The target was the Spermatogenesis-associated protein 20-like TRX domain-containing protein from Campylobacterota.

Target sequence: MGTYLYDFDEEIVKQKSVKFEGFEKALQRAKKEDKIIMIEAMSRTCHFCRKMEREVMIDTEVIRAIERDFIPVSIDISTHALPLGLKAELTPSFIFIDKYGNVLGNIPGAWGKQDFLALLKEAKEAAKSKKAKK

Starting nanobody, numbered sequentially along the chain: QVQLVESGGRLVQTGGSLRLSCAASGDTSNIYIMGWFRQAPGKEREFVAAIGLFLFLDYYADSVAGRFTISRDNAKNTVALQMNSLKPEDTAIYYCAARRGPSRDAPYDYWGQGTQVTVSS

Predicted structure:
């Protein structure tokens, strides 16, 4: 199996050999573009991670929602540590971090399309609350 | 299944304060949002406040914003509603509710039996 491109900053995220954007670069881009970092904590042997990618992450509406407001980062936690001392107890997990480095949430589990779109919406609301000094 | 138990409802005077509590028990692993609704006599049940259990986010109805505060105690798996500057219009049965998915706009899956709050003139 080839390496997947999980970085949605490149306009099209399809099944191809990929390079990952590191967290430090993602944080710089989040500040520059006023976006939220979305970390997918995954592993190469995670069946639910692959099911979600195959069924949700390739969906045009999901891709557009991610590209609009997020910097996606995929981290294989079987081989790499999460940034900021973060932990994920299961895969996949979705961790949202604002452009200032504040953790907005750490959400375990694989999601269907409608719930994932809702999760993205709620992460945006969480980021707005931080800007309003919550 | 999930069981929600409210406590703290009572009679208070206008301008007073009251704290409601909701304890969740059972299979709570998939509860992502908890919140409060209320129903006054002759009215439909209405949203009051909600809090995300995995996202750091809280929400309020316009009618209570600035007066009510929702909070959680992760160690006790409880959610609280601090109600300040109470008005007679806040008189209602208050219900705790919980939802399995991340959307606060979707129907809630579990409901408590309610606790009566009465605000006198």
């Amino acid at each position: 199996m080839g390496t997947y491109l999980y970085d949605f900053d490149e306009e099209i995220v399809k099944q191809k050999s990929v390079k990952f954007e590191g967290f430090e670069k993602a944080l710089q881009r989040a500040k520059k573009e006023d976006k939220i970092i979305m970390i997918e904590a995954m592993s190469r042997t995670c069946h639910f991670c692959r099911k979600m990618e195959r069924e949700v992450m390739i969906d045009t509406e999901v891709i557009r929602a991610i590209e609009r407001d997020f910097i996606p980062v995929s981290i294989d936690i079987s081989t790499h540590a999460l940034p900021l001392g973060l932990k994920a107890e299961l895969t996949p997990s979705f961790i949202f971090i604002d452009k200032y480095g504040n953790v907005l949430g750490n959400i375990p589990g694989a999601w269907g399309k409608q719930d994932f779109l809702a999760l993205l919406k709620e992460a945006k609301e969480a980021a707005k609350s931080k800007k309003a000094k919550k | 299944q999930v069981q929600l138990v409210e406590s703290g409802g009572r009679l208070v005077q206008t301008g007073g304060s009251l704290r409601l509590s909701c304890a969740a028990s059972g299979d709570t692993s998939n509860i992502y949002i908890m919140g409060w609704f209320r129903q006054a006599p002759g009215k439909e049940r209405e949203f009051v406040a909600a809090i995300g259990l995995f996202l750091f986010l809280d929400y309020y109805a316009d009618s209570v914003a600035g007066r009510f505060t929702i909070s959680r105690d992760n160690a006790k798996n409880t959610v609280a509603l601090q109600m300040n500057s109470l008005k007679p219009e806040d008189t209602a049965i208050y219900y705790c509710a919980a939802r399995r998915g991340p959307s606060r706009d979707a129907p809630y899956d579990y409901w408590g039996q309610g606790t009566q709050v009465t605000v006198s003139s």

All structures and changes in binding described here are computational predictions, and none has been checked by experiment.

## Trial 1: P102N

P102N replaced a proline in the binder's CDR3 that rested against target W111, D115, A118 and L119. Predicted affinity fell, and the starting design remained the template, the best design so far. The variant could not be placed reliably on the target. Polar asparagine was probably a poor match for this largely nonpolar patch.

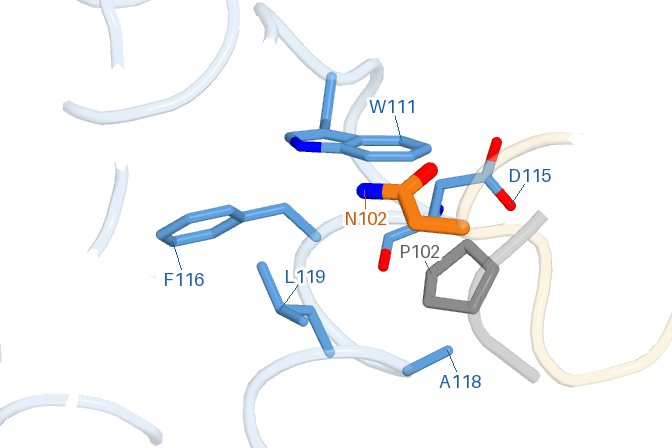
P102N overlaid on the template's pose, with the old side chain gray, the new one orange, and target W111, D115, F116, A118 and L119 blue. Only one of the repeated predictions is pictured each time, with dashes for its possible hydrogen bonds; the text follows the consensus of the predictions, so the two can differ.

## Trial 2: F56L and P102D

F56L changed a CDR2 residue that contacted target V103 and L104 and shared a backbone hydrogen bond with L104, while P102D replaced the proline on the W111 patch. The pair was predicted to bind far worse, and no dependable binding geometry emerged. Burying a negative charge beside target D115 was a plausible cost, although the mutations were not separated.

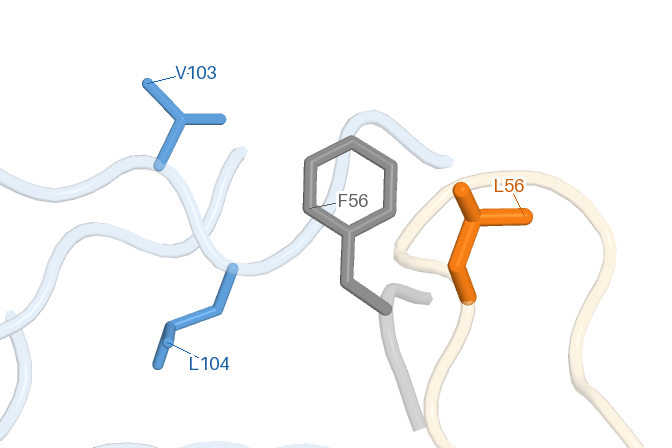
F56L overlaid on the template's pose, beside target V103 and L104.

## Trial 3: R104M

R104M removed a CDR3 arginine that lay against target E122 and formed a salt bridge with it. The mutation was expected to hurt binding. The modeled complex was uncertain, but the likely loss was the charge pairing, which neutral methionine cannot supply.

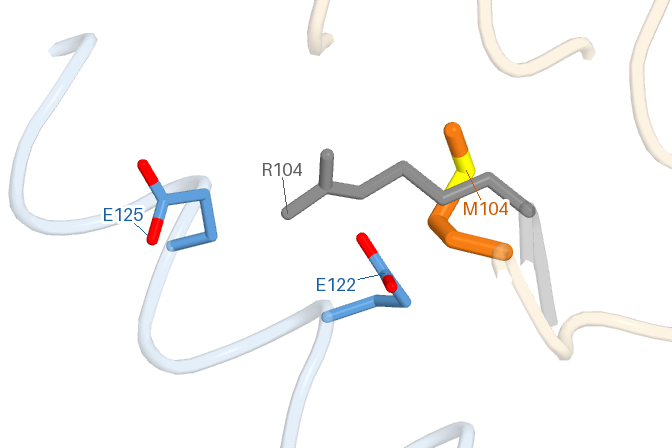
R104M near target E122 and E125.

## Trial 4: L57I and R104L

L57I altered a CDR2 leucine touching target E125 and A126, and R104L replaced the partner of target E122. Predicted affinity dropped, with no reliable placement of the binder. Losing the salt bridge could account for this, leaving the effect of L57I unknown.

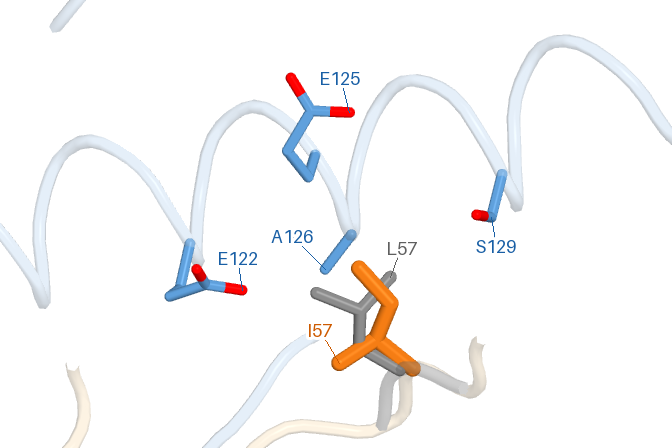
L57I beside target E122, E125, A126 and S129.

## Trial 5: D105I

D105I replaced a CDR3 aspartate that formed a salt bridge with target K121. The variant was predicted to bind worse, and its contacts could not be assigned with confidence. Isoleucine may have suffered from lacking the charge, or its branched, nonpolar side chain may have disturbed the loop.

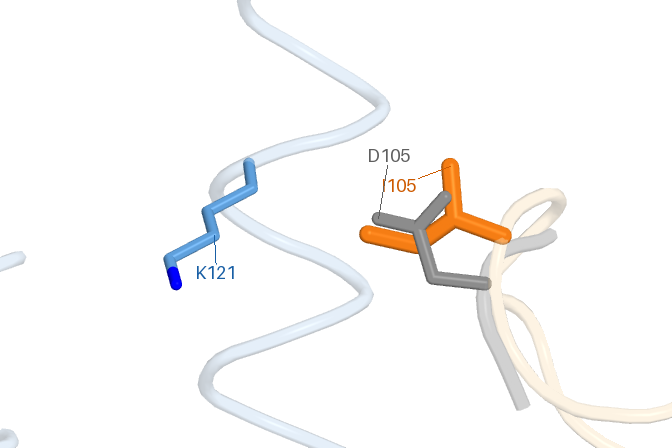
D105I near target K121.

## Trial 6: I33A

I33A shortened a CDR1 residue with no consistent target contact. Predicted affinity rose, and the variant became the template. A33 made no stable contact either. Binder Y32 lost its packing against target W111 and its hydrogen bond to the P108 backbone, and binder D105 lost its salt bridge to K121. These changes did not explain the gain.

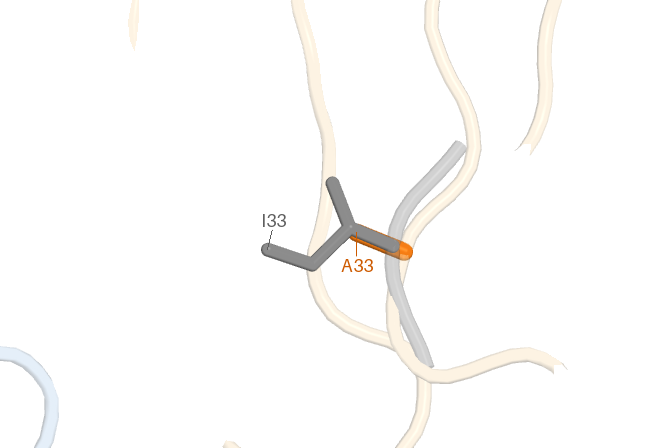
I33A, with no target residue near enough to be drawn.

## Trial 7: Y32F

Y32F removed the hydroxyl from a CDR1 tyrosine that now only grazed target W111 and E122. The mutation was expected to help and was carried forward with I33A. F32 settled against target I107 and L119, suggesting that a ring without a polar tip fitted more easily against these hydrophobic side chains.

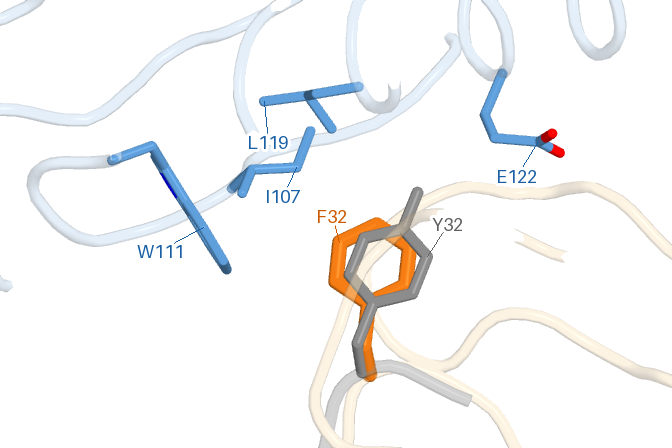
Y32F among target I107, W111, L119 and E122.

## Trial 8: F56L and D58A

F56L changed the residue lying along target V103 and L104, and D58A changed a CDR2 residue with no persistent contact. The pair was predicted to bind worse. Neither new residue engaged the target, and the backbone hydrogen bonds from binder positions 56 and 54 to target L104 and N106 disappeared. Binder L55 gained contacts with L104 and A126, which apparently did not offset the loosened pairing with the target's strand. Neither mutation could be blamed alone.

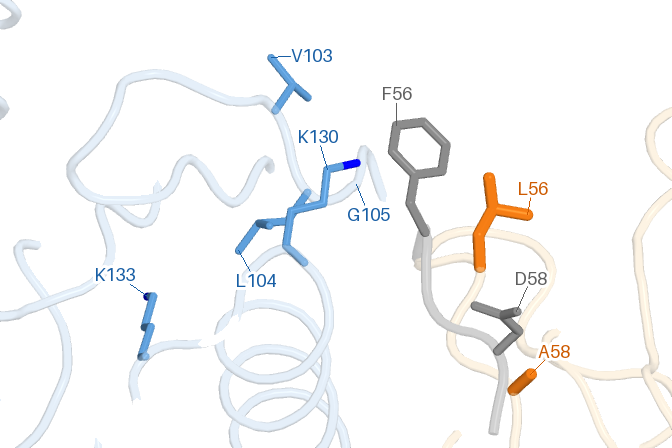
F56L and D58A with target V103, L104, G105, K130 and K133.

## Trial 9: F56V

F56V put a smaller side chain in place of the ring touching target V103 and L104. Predicted affinity was about the same, and the template was retained. V56 lost the V103 contact but kept both the packing and the backbone bond with L104. Valine favors extended strands, and backbone pairing may have mattered more here than bulk.

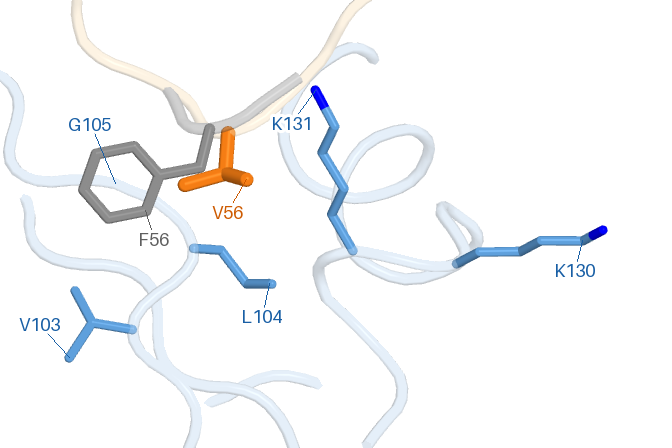
F56V with target V103, L104, G105, K130 and K131.

## Trial 10: R100I and P102V

R100I replaced a CDR3 arginine that brushed target W111, and P102V replaced the proline against W111, D115, A118 and L119. Together they were expected to hurt. V102 touched the same residues as proline, I100 had no lasting contact, and binder F32 lost its packing against target I107. Proline's rigidity may have helped shape the loop, though an effect of R100I could not be excluded.

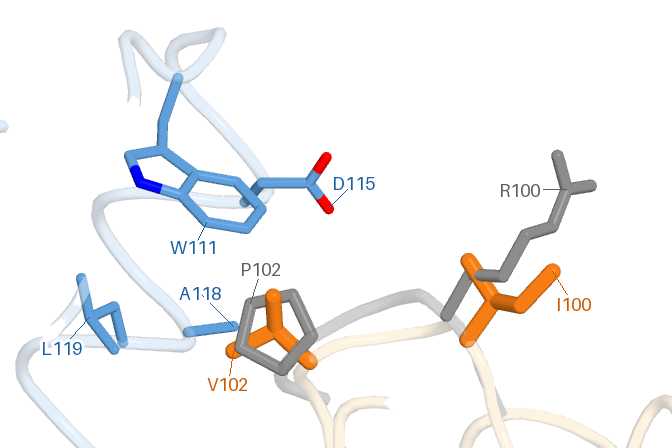
R100I and P102V with target W111, D115, A118 and L119.

## Trial 11: R100N

R100N changed only the arginine at the edge of target W111. Predicted binding was essentially unchanged, and the mutation was not kept. N100 made the same marginal contact, suggesting that the positive charge contributed little.

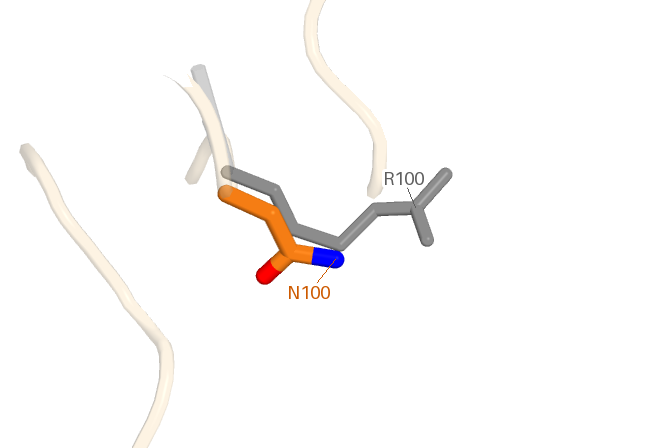
R100N, with no target residue within drawing range.

## Trial 12: F56V and R100L

F56V replaced the ring on target V103 and L104, and R100L replaced the arginine skimming W111. The variant was predicted to bind better and became the template. V56 preserved the packing and backbone bond with L104, while L100 still only grazed W111. Because F56V alone had been neutral, the gain pointed to R100L or to the combination, but the contacts offered no explanation.

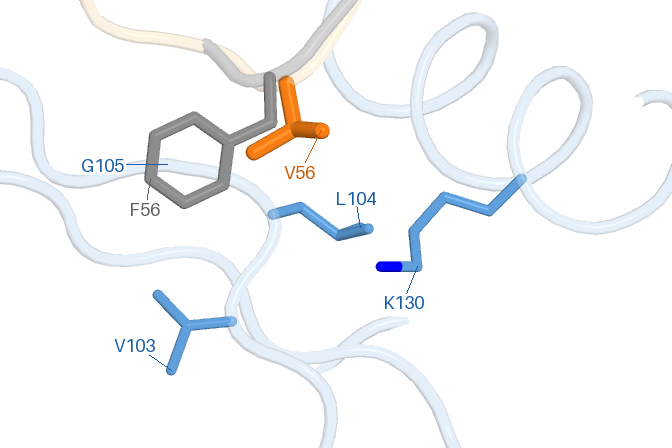
F56V beside target V103, L104, G105 and K130.

## Trial 13: F32Y and G101A

F32Y restored the hydroxyl to the ring against target I107 and L119, and G101A enlarged a CDR3 glycine in light contact with W111. Predicted affinity fell. Y32 reverted to glancing contacts with W111 and E122, A101 just reached D115, and binder L55 lost contact with target A123. The weaker packing at position 32 agreed with trial 7, although G101A may also have contributed.

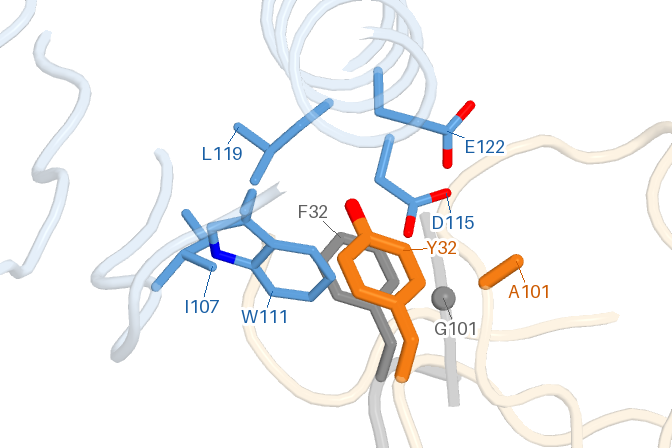
F32Y and G101A with target I107, W111, D115, L119 and E122.

## Trial 14: Y59S

Y59S shortened a CDR2 tyrosine that had hydrogen-bonded to target E122 in the starting design but only brushed it in the template. The mutation was expected to hurt binding. S59 had no consistent target contact. So faint a lost contact hardly explained the result, and the ring may also have supported nearby binder residues.

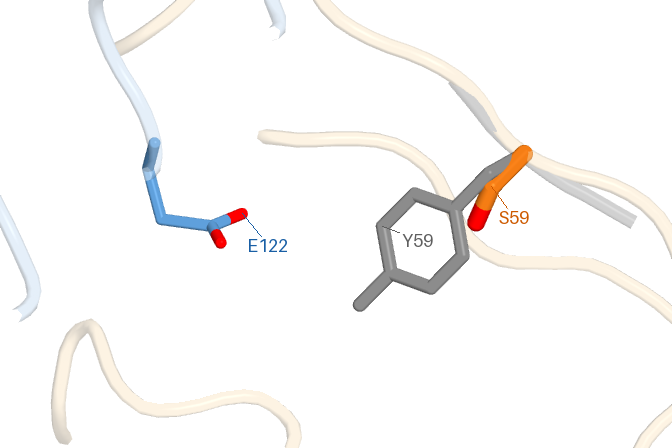
Y59S near target E122.

## Trial 15: G101S and D105S

G101S replaced the glycine grazing target W111, and D105S replaced an aspartate that no longer engaged the target. The pair was predicted to bind worse. S101 gained a hydrogen bond to target D115, while S105 made no stable contact. Losing glycine's backbone freedom or aspartate's charge may have outweighed the new bond.

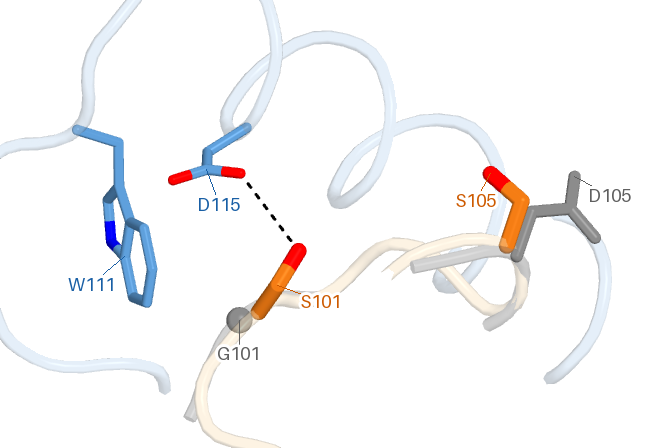
G101S and D105S with target W111 and D115.

## Final design and target preferences

The best design came from trial 12, carried Y32F, I33A, F56V and R100L, and was predicted to bind far better than the start, with a confidently modeled interface.

Final sequence: QVQLVESGGRLVQTGGSLRLSCAASGDTSNIFAMGWFRQAPGKEREFVAAIGLFLVLDYYADSVAGRFTISRDNAKNTVALQMNSLKPEDTAIYYCAARLGPSRDAPYDYWGQGTQVTVSS

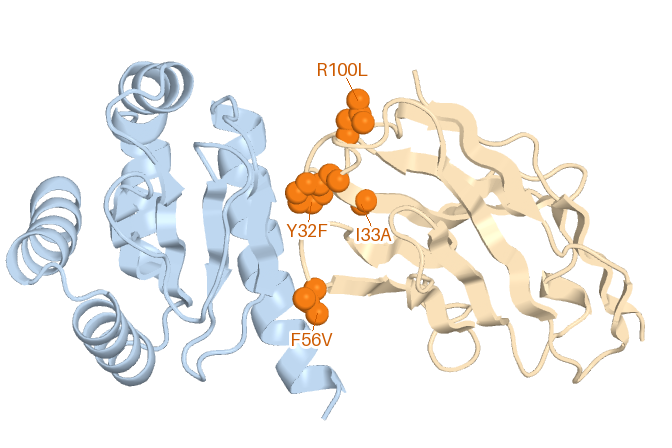
The final complex, with the target pale blue, the binder pale orange and the mutated side chains as orange spheres.

The predictions favored a mainly hydrophobic interface anchored by backbone pairing. Binder F54 and V56 hydrogen-bonded to the target strand at N106 and L104, and position 56 accepted valine or phenylalanine. Phenylalanine was preferred to tyrosine at binder position 32, against target I107 and L119. Binder L55 covered target I107, E122 and A123, and L57 lay along the helix at E122, E125 and A126. In CDR3, the models favored proline at 102 on the target's W111 patch and arginine at 104 opposite E122. Alanine at 33 and, alongside V56, leucine at 100 were favored despite little direct contact.

The predictions disfavored polar or acidic replacements for binder P102, uncharged replacements for R104, isoleucine at 105 and serine at 59. Leucine at 56, valine at 102 and larger residues at 101 appeared only in double mutants with lower predicted affinity, so the case against each was less certain.